The target is a four helix bundle protein from Mangrovibacterium: MTTPDQINFRNEMKIRLRTFVLDLLKMTEQIPYSQESKTLKAQLIRSGSSVYANYRAACRARSRNEFFAKLSIVVEEADETEMWLDLLILSEISNNDQTKRLHNESLEILKIMATARKNSN

The starting binder is a nanobody (VHH): QVQLVESGGGLVQAGGSLRLSCAASGSTSGIINMGWYRQAPGKQRDFLAVIVNDDLALYADSVKGRFTISRDNAKNTAYLQMNSLKVEDTAVYYCAARVRRSSRRIYWGQGTQVTVSS

Computed backbone of the complex, before any changes:
Amino acid sequence: MTTPDQINFRNEMKIRLRTFVLDLLKMTEQIPYSQESKTLKAQLIRSGSSVYANYRAACRARSRNEFFAKLSIVVEEADETEMWLDLLILSEISNNDQTKRLHNESLEILKIMATARKNSN
Amino acid sequence: QVQLVESGGGLVQAGGSLRLSCAASGSTSGIINMGWYRQAPGKQRDFLAVIVNDDLALYADSVKGRFTISRDNAKNTAYLQMNSLKVEDTAVYYCAARVRRSSRRIYWGQGTQVTVSS
Repeated sequence: MTTPDQINFRNEMKIRLRTFVLDLLKMTEQIPYSQESKTLKAQLIRSGSSVYANYRAACRARSRNEFFAKLSIVVEEADETEMWLDLLILSEISNNDQTKRLHNESLEILKIMATARKNSN
Repeated sequence: QVQLVESGGGLVQAGGSLRLSCAASGSTSGIINMGWYRQAPGKQRDFLAVIVNDDLALYADSVKGRFTISRDNAKNTAYLQMNSLKVEDTAVYYCAARVRRSSRRIYWGQGTQVTVSS
């Protein structure tokens, strides 16, 4: 059962995730081309956009069990998104302040989604 | 549960080579990547290399060209070939594995000492 506070939280989270995806696109556009950077960019954008898309799907769940299952996908994609940002920084392919800010945001998103999943169980 | 065991460390002269191995056991099917880090006394643990899906290798700039990471999936083992070793490479070398759908997310080995003498 979704309360007014939960609806407000979910709407704010959808905006936050959309902004995150747009910022990922903007950041990755600045990375010089290489075989490694091409792969990292593609994987990061796939996983990051998947967080947003699957969160929207989770918000349409019709039961607590369905919400938990869909949110588990969001957690997995958020975890993978954090990994790709971490690897960009560690490999020094993109380790500027913008990339570090997005990495920190990915960690916050992961924590939020993991907590939401735990509370829906 | 994933256990990682490093081997191949030891004493080597500057300019020499060593090959480190990291054997993974337990629930290894969820391993996404394997990598190597090192920690010299009094310093932070530093990233060296990672191999993702056994075909994408990424390196810290400090070791690029000298170190090569590879993985044998049949043996669940990652390797770090270290060439042109310098005294500055002296450290404890740690293997790490990132695991999908694990509460711990990252597993670490206990480390293997590499000492490079001049």

The site lies mostly on helices. The target's Leu40, Met83, Trp84, Leu87 and Leu90 form a hydrophobic patch, met by the binder's CDR1, CDR2 and framework. Nearby, the target's acidic Glu76, Asp79, Glu80 and Glu82 pair with arginines of CDR3. Numbering is sequential along each chain and follows no antibody scheme.

All structures here, and all verdicts on whether binding rises, falls or holds, are computed rather than measured. Each mutant is built on the parent, meaning the best design so far. Edited residues belong to the binder, and the partners they touch belong to the target.

## Y59F/R101G

Tyr59 in CDR2 grazes the target's Ser91, and Arg101 in CDR3 forms a salt bridge with Glu76. If the parent acquires Y59F/R101G, which way does binding move?

Upward, by prediction, and this mutant becomes the parent. Phe59 still grazes Ser91, while Gly101 gives up the bridge and only brushes Asp79. The binder's Arg98 gains a hydrogen bond to the Asp79 backbone, its Arg104 meets Glu82, and its Leu56 trades Glu36 for Trp84. Glycine may let CDR3 settle differently, though the two edits cannot be separated.

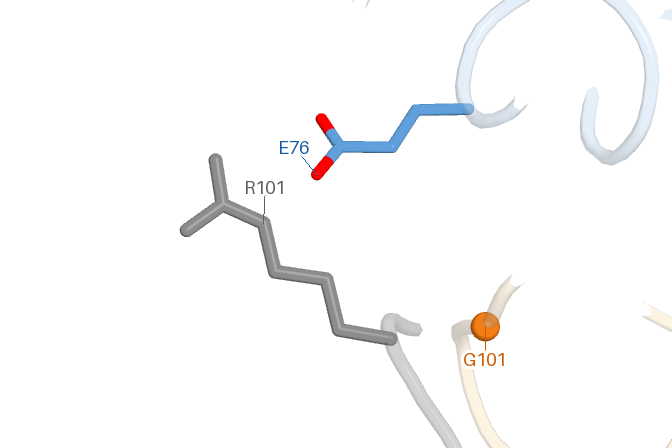
R101G beside the target's Glu76, with the old side chain gray, the new residue orange and the target blue. Here and below, any dashes link polar atoms that lie close in one sampled model; the discussion ignores those that don't recur across predictions.

## I32F/G101L

Ile32 in CDR1 rests on the target's Met83, and Gly101 hardly reaches Asp79. What is the binding verdict on I32F/G101L?

Favorable: predicted binding is stronger, and both edits carry forward. The pose shifts, with Phe32 covering Met83 and Trp84. Leu101 lies against Val75, Glu76 and Asp79, and its backbone hydrogen-bonds to Asp79. The binder's Arg98 leaves Asp79 and bridges to Asp86, while its Tyr37 meets Leu90. Both larger side chains plausibly help by burying more nonpolar surface.

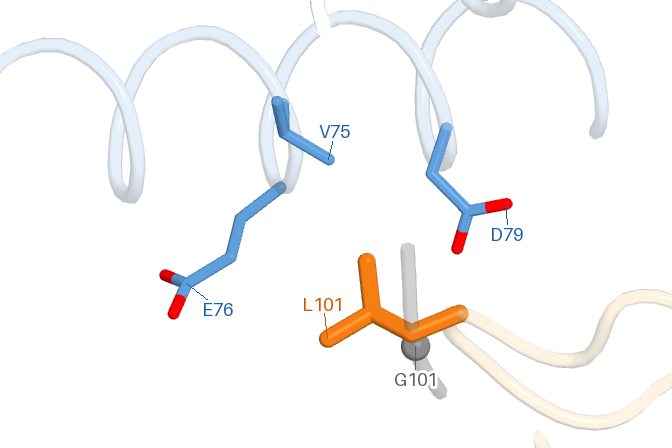
G101L with the target's Val75, Glu76 and Asp79.

## N53D/R104G

Neither Asn53 in CDR2 nor Arg104 in CDR3 keeps a steady hold on the target. Suppose N53D/R104G is present. Does the nanobody become a poorer binder?

No, it is predicted to be about as good as before, and the parent stays. Asp53 finds no lasting partner, and Gly104 only skims Glu82. These positions probably tolerate a change of charge because they contribute little to the interface.

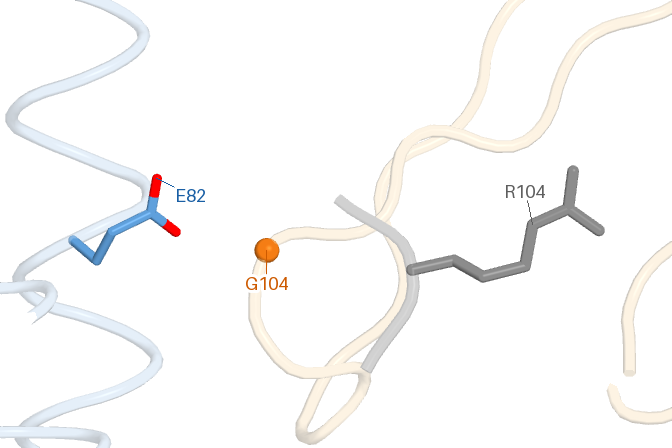
R104G near the target's Glu82, with the old binder laid onto the new pose.

## L58F/R98H

Leu58 in CDR2 nestles among the target's Glu36, Leu40, Leu87 and Ser91. Arg98 in CDR3 bridges to Glu82 and Asp86 and leans on Met83. Should L58F/R98H be considered a downgrade?

Yes, a large predicted downgrade, so the parent is kept. Phe58 loses Leu87 and reaches Ile93. His98 still touches Met83 and Asp86, but a hydrogen bond to Glu82 replaces the salt bridges. Shorter and mostly neutral, histidine likely suits this acidic pair poorly, and the ring at position 58 may add a misfit.

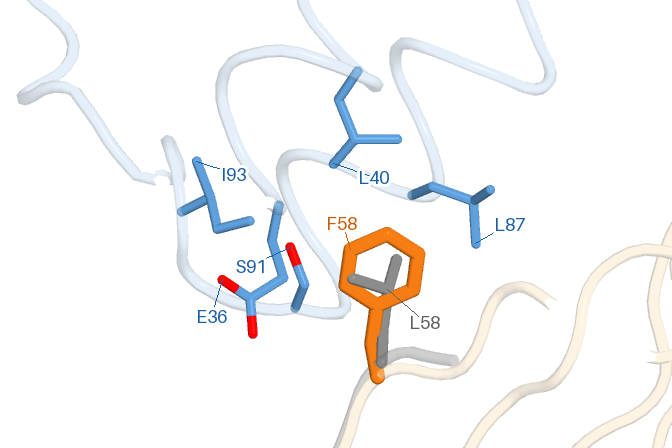
L58F among the target's Glu36, Leu40, Leu87, Ser91 and Ile93.

## N33L/R100H

Asn33 in CDR1 just brushes the target's Leu87, and Arg100 in CDR3 lies against Met83. True or false: N33L/R100H changes binding very little.

False; predicted binding deteriorates sharply, and the edits are dropped. The mutant cannot be placed reliably on the target, so no new contacts explain the result. Crowding at position 33 and lost packing at position 100 are both possible.

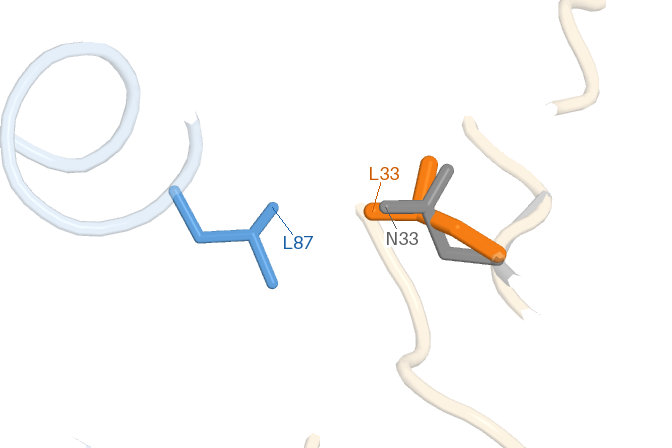
N33L near the target's Leu87, with the mutant laid onto the parent's pose.

## V50W/L101F

Val50 in CDR2 sits on the target's Leu87, while Leu101 spans Val75, Glu76 and Asp79. If you try V50W/L101F, what outcome for binding do you anticipate?

A steep decline is predicted, leaving the parent in place. No trustworthy pose emerges. Aromatic rings may be too bulky where smaller aliphatic side chains already fit, but either edit could be responsible.

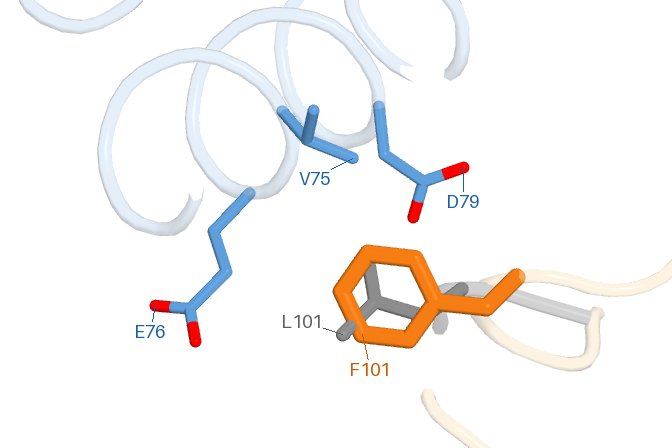
L101F with the target's Val75, Glu76 and Asp79.

## F32I/V50L

Phe32 covers the target's Met83 and Trp84, and Val50 meets Leu87. Where does binding go if the parent takes on F32I/V50L?

Far downward in the prediction, so neither edit is kept. Ile32 holds Met83 but loses Trp84, Leu50 still meets Leu87, and the binder's Leu101 slips off Val75. Losing the aromatic contact probably hurts, and the longer Leu50 may also nudge the surfaces apart.

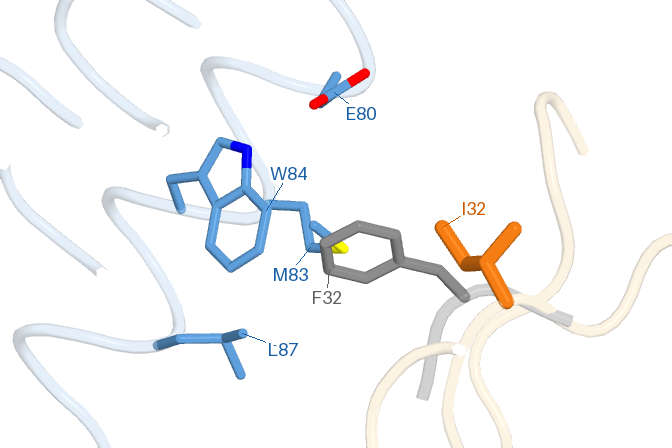
F32I with the target's Glu80, Met83, Trp84 and Leu87.

## F32V/N33Q

These edits change neighbors in CDR1: Phe32, on the target's Met83 and Trp84, and Asn33, at the edge of Leu87. What is the verdict on F32V/N33Q?

Unfavorable: computed binding is weaker, and the parent stands. Val32 retains only Met83, while Gln33 grazes Met83 and Leu87. The binder's Arg98 swaps Asp86 for Asp79. Valine seems too short to reach Trp84, although glutamine may share the blame.

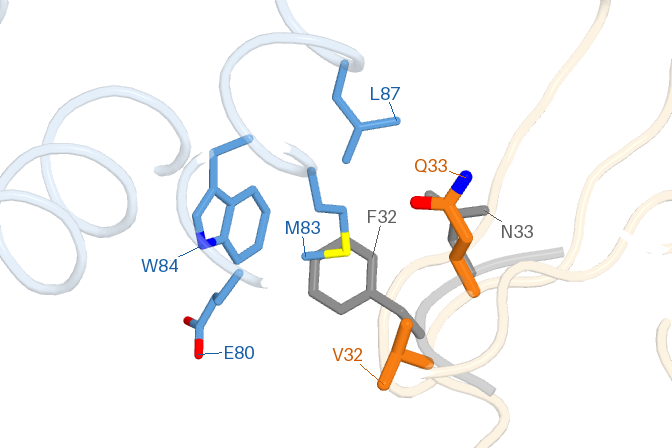
F32V/N33Q with the target's Glu80, Met83, Trp84 and Leu87.

## L58T/L101R

Leu58 contacts the target's Glu36, Leu40, Leu87 and Ser91, and Leu101 lies on Val75 and the acidic Glu76 and Asp79. With L58T/L101R present, is this a poorer binder?

Yes, a much poorer one by prediction, and it is set aside. Without a dependable pose, the cause is uncertain. Small, polar threonine may leave the target's leucines uncovered, and arginine may not replace the packing of Leu101 despite the acids nearby.

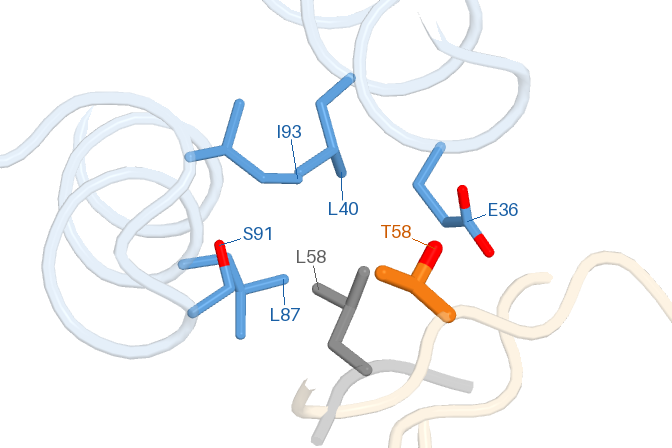
L58T among the target's Glu36, Leu40, Leu87, Ser91 and Ile93.

## V52T/R98K

Val52 in CDR2 touches the target's Trp84, and Arg98 pairs with Glu82 and Asp86 while resting on Met83. Does V52T/R98K count as a downgrade?

No, the prediction is essentially a lateral move, and the parent is unchanged. Thr52 keeps Trp84, and Lys98 keeps Met83 and the salt bridges. Threonine has roughly valine's shape and lysine has arginine's charge, which appear to be the properties that matter here.

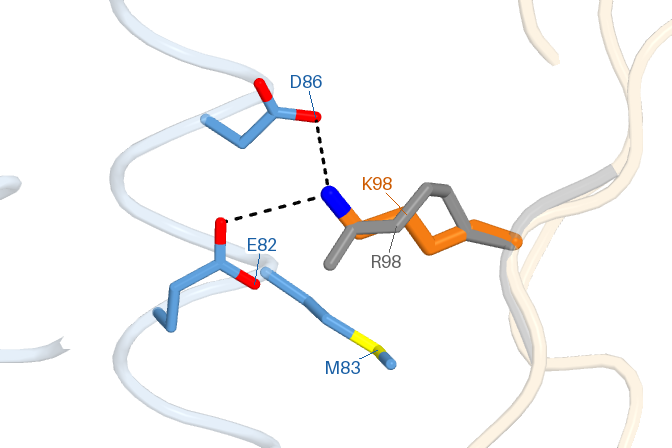
R98K with the target's Glu82, Met83 and Asp86.

## F32T/L101G

Phe32 lies over the target's Met83 and Trp84, and Leu101 over Val75, Glu76 and Asp79. True or false: F32T/L101G leaves binding nearly unchanged.

False; modelled binding deteriorates, and the parent remains. The pose shifts, Thr32 scarcely reaches Met83, and Gly101 keeps only its backbone hydrogen bond to Asp79. The binder's Arg98 moves from Asp86 to Asp79, and its Arg104 meets Glu82. These new contacts apparently cannot repay the lost hydrophobic packing.

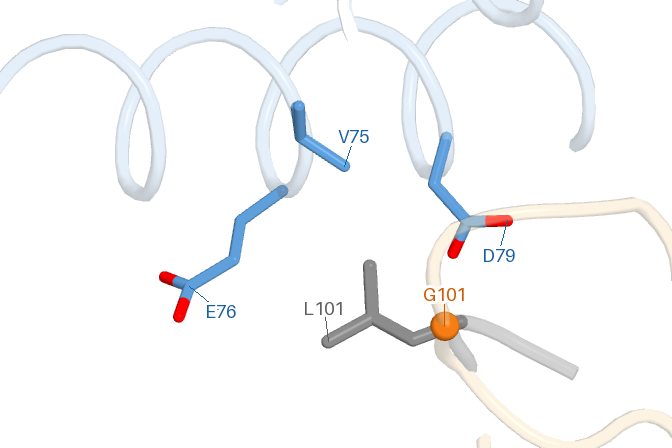
L101G with the target's Val75, Glu76 and Asp79.

## L56M/R98H

Leu56 in CDR2 touches the target's Glu36, Thr39 and Trp84, and Arg98 bridges to Glu82 and Asp86. What do you expect of binding with L56M/R98H?

A predicted decline, so the edits are discarded. Met56 keeps Thr39 and Trp84 but loses Glu36. His98 again hydrogen-bonds to Glu82 without forming salt bridges. The repeat suggests that positive charge matters at position 98, though R98H is not tested alone.

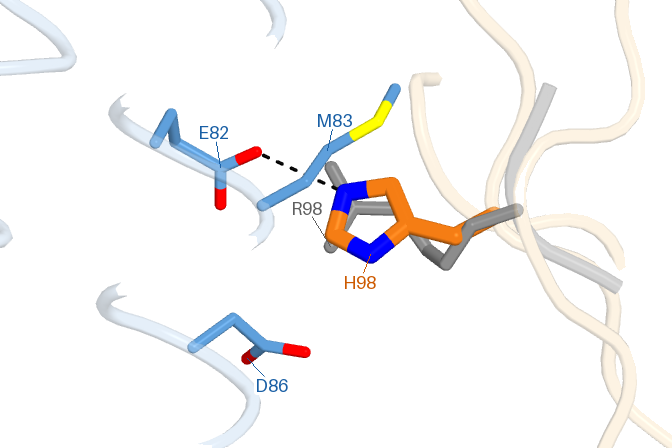
R98H with the target's Glu82, Met83 and Asp86.

## L56I/L101W

Leu56 meets the target's Glu36, Thr39 and Trp84, and Leu101 meets Val75, Glu76 and Asp79. In which direction does L56I/L101W move binding?

Steeply downward, as computed, and the parent is retained. Ile56 holds only Thr39. Trp101 stays on Asp79 but leaves Val75 and Glu76 for Leu110 and Ala114. Elsewhere, the binder's Phe32 loses Trp84, its Tyr37 loses Leu90 and its Arg98 loses Met83. The large indole, the altered branching at position 56, or both may unseat the wider interface.

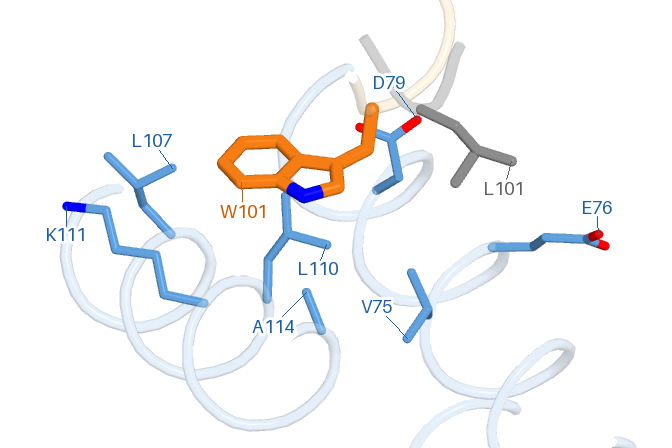
L101W with the target's Val75, Glu76, Asp79, Leu107, Leu110, Lys111 and Ala114.

## R98K/L101H

Within CDR3, Arg98 engages the target's Glu82, Met83 and Asp86, and Leu101 engages Val75, Glu76 and Asp79. Is R98K/L101H a step down from the parent?

Yes, a downgrade in predicted binding, and it is not carried forward. Lys98 preserves arginine's contacts. His101 keeps Glu76 and the backbone hydrogen bond, but no longer packs against Val75 or Asp79. Since R98K is tolerated alongside V52T, the more polar histidine is the likelier cause.

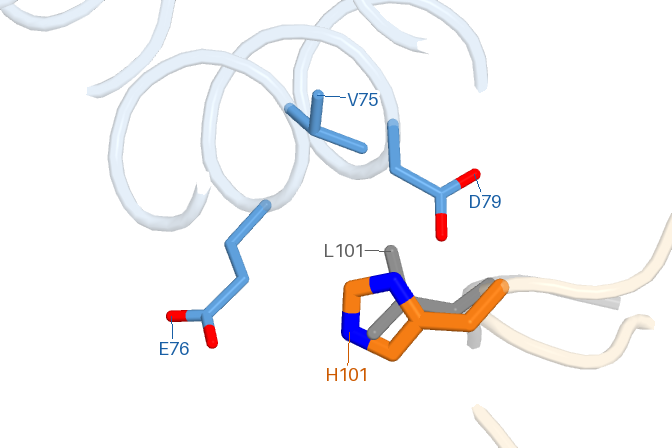
L101H with the target's Val75, Glu76 and Asp79.

## L58I/R105K

Leu58 fits among the target's Glu36, Leu40, Leu87 and Ser91, while Arg105 in CDR3 merely skims the target's Leu107. True or false: L58I/R105K makes little difference to binding.

False; binding is predicted to weaken, and the parent holds. Ile58 retains only Leu40, and the binder's Arg98 loses Met83, although Lys105 gains salt bridges to Asp79 and Glu82. Isoleucine branches closer to the backbone than leucine, and the resulting poorer fit may outweigh the new charge pairs.

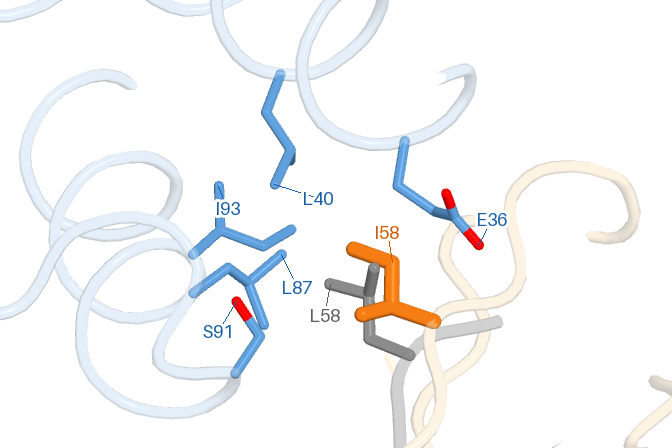
L58I among the target's Glu36, Leu40, Leu87, Ser91 and Ile93.

## N33S/V52T

Asn33 lightly touches the target's Leu87, and Val52 rests on Trp84. What outcome for binding do you anticipate from N33S/V52T?

A predicted improvement, making this mutant the parent. Ser33 has no steady partner, and Thr52 stays on Trp84. The binder's Phe32 now also reaches Leu87, and its Arg105 gains a salt bridge to Asp86. A smaller residue at position 33 may give the neighboring ring room to settle, which fits the setbacks with leucine and glutamine there, but a contribution from Thr52 cannot be excluded.

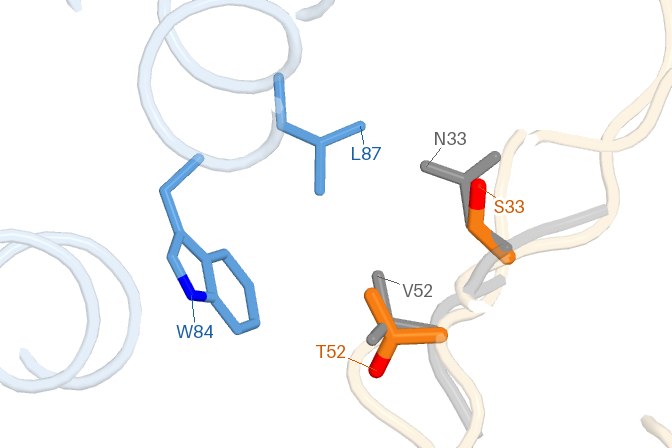
N33S/V52T with the target's Trp84 and Leu87.

## What the target wants

The best design overall carries I32F/N33S/V52T/Y59F/R101L and is predicted to bind far better than the start, with a confidently modelled interface: QVQLVESGGGLVQAGGSLRLSCAASGSTSGIFSMGWYRQAPGKQRDFLAVITNDDLALFADSVKGRFTISRDNAKNTAYLQMNSLKVEDTAVYYCAARVRLSSRRIYWGQGTQVTVSS

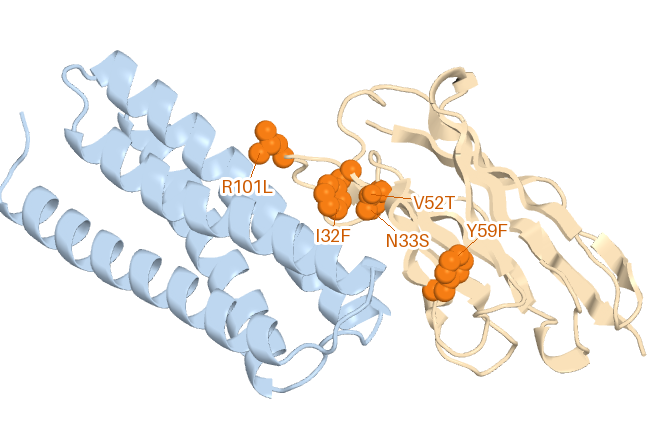
The whole final complex, with the target pale blue, the binder pale orange and the side chains that differ from the start as orange spheres.

The predictions favor well-fitted cover of the target's hydrophobic patch. The binder supplies it with an aromatic Phe32 over Met83, Trp84 and Leu87, supported by its Phe47, Val50, Leu56 and Leu58. Valine or threonine serves at position 52, and a small serine suits position 33. In CDR3, the predictions favor arginine or lysine at position 98, facing the target's Glu82 and Asp86, which the binder's Arg105 also reaches. Position 101 does best with leucine, even beside acidic residues.

Because the edits come in pairs, the cautions are inferences. The predictions disfavor smaller side chains at binder position 32, larger ones at 33 and 50, replacement of the leucines at 56 and 58, and histidine at 98 or 100. They also disfavor exchanging Leu101 for glycine, arginine or an aromatic ring, and giving up close packing for extra salt bridges.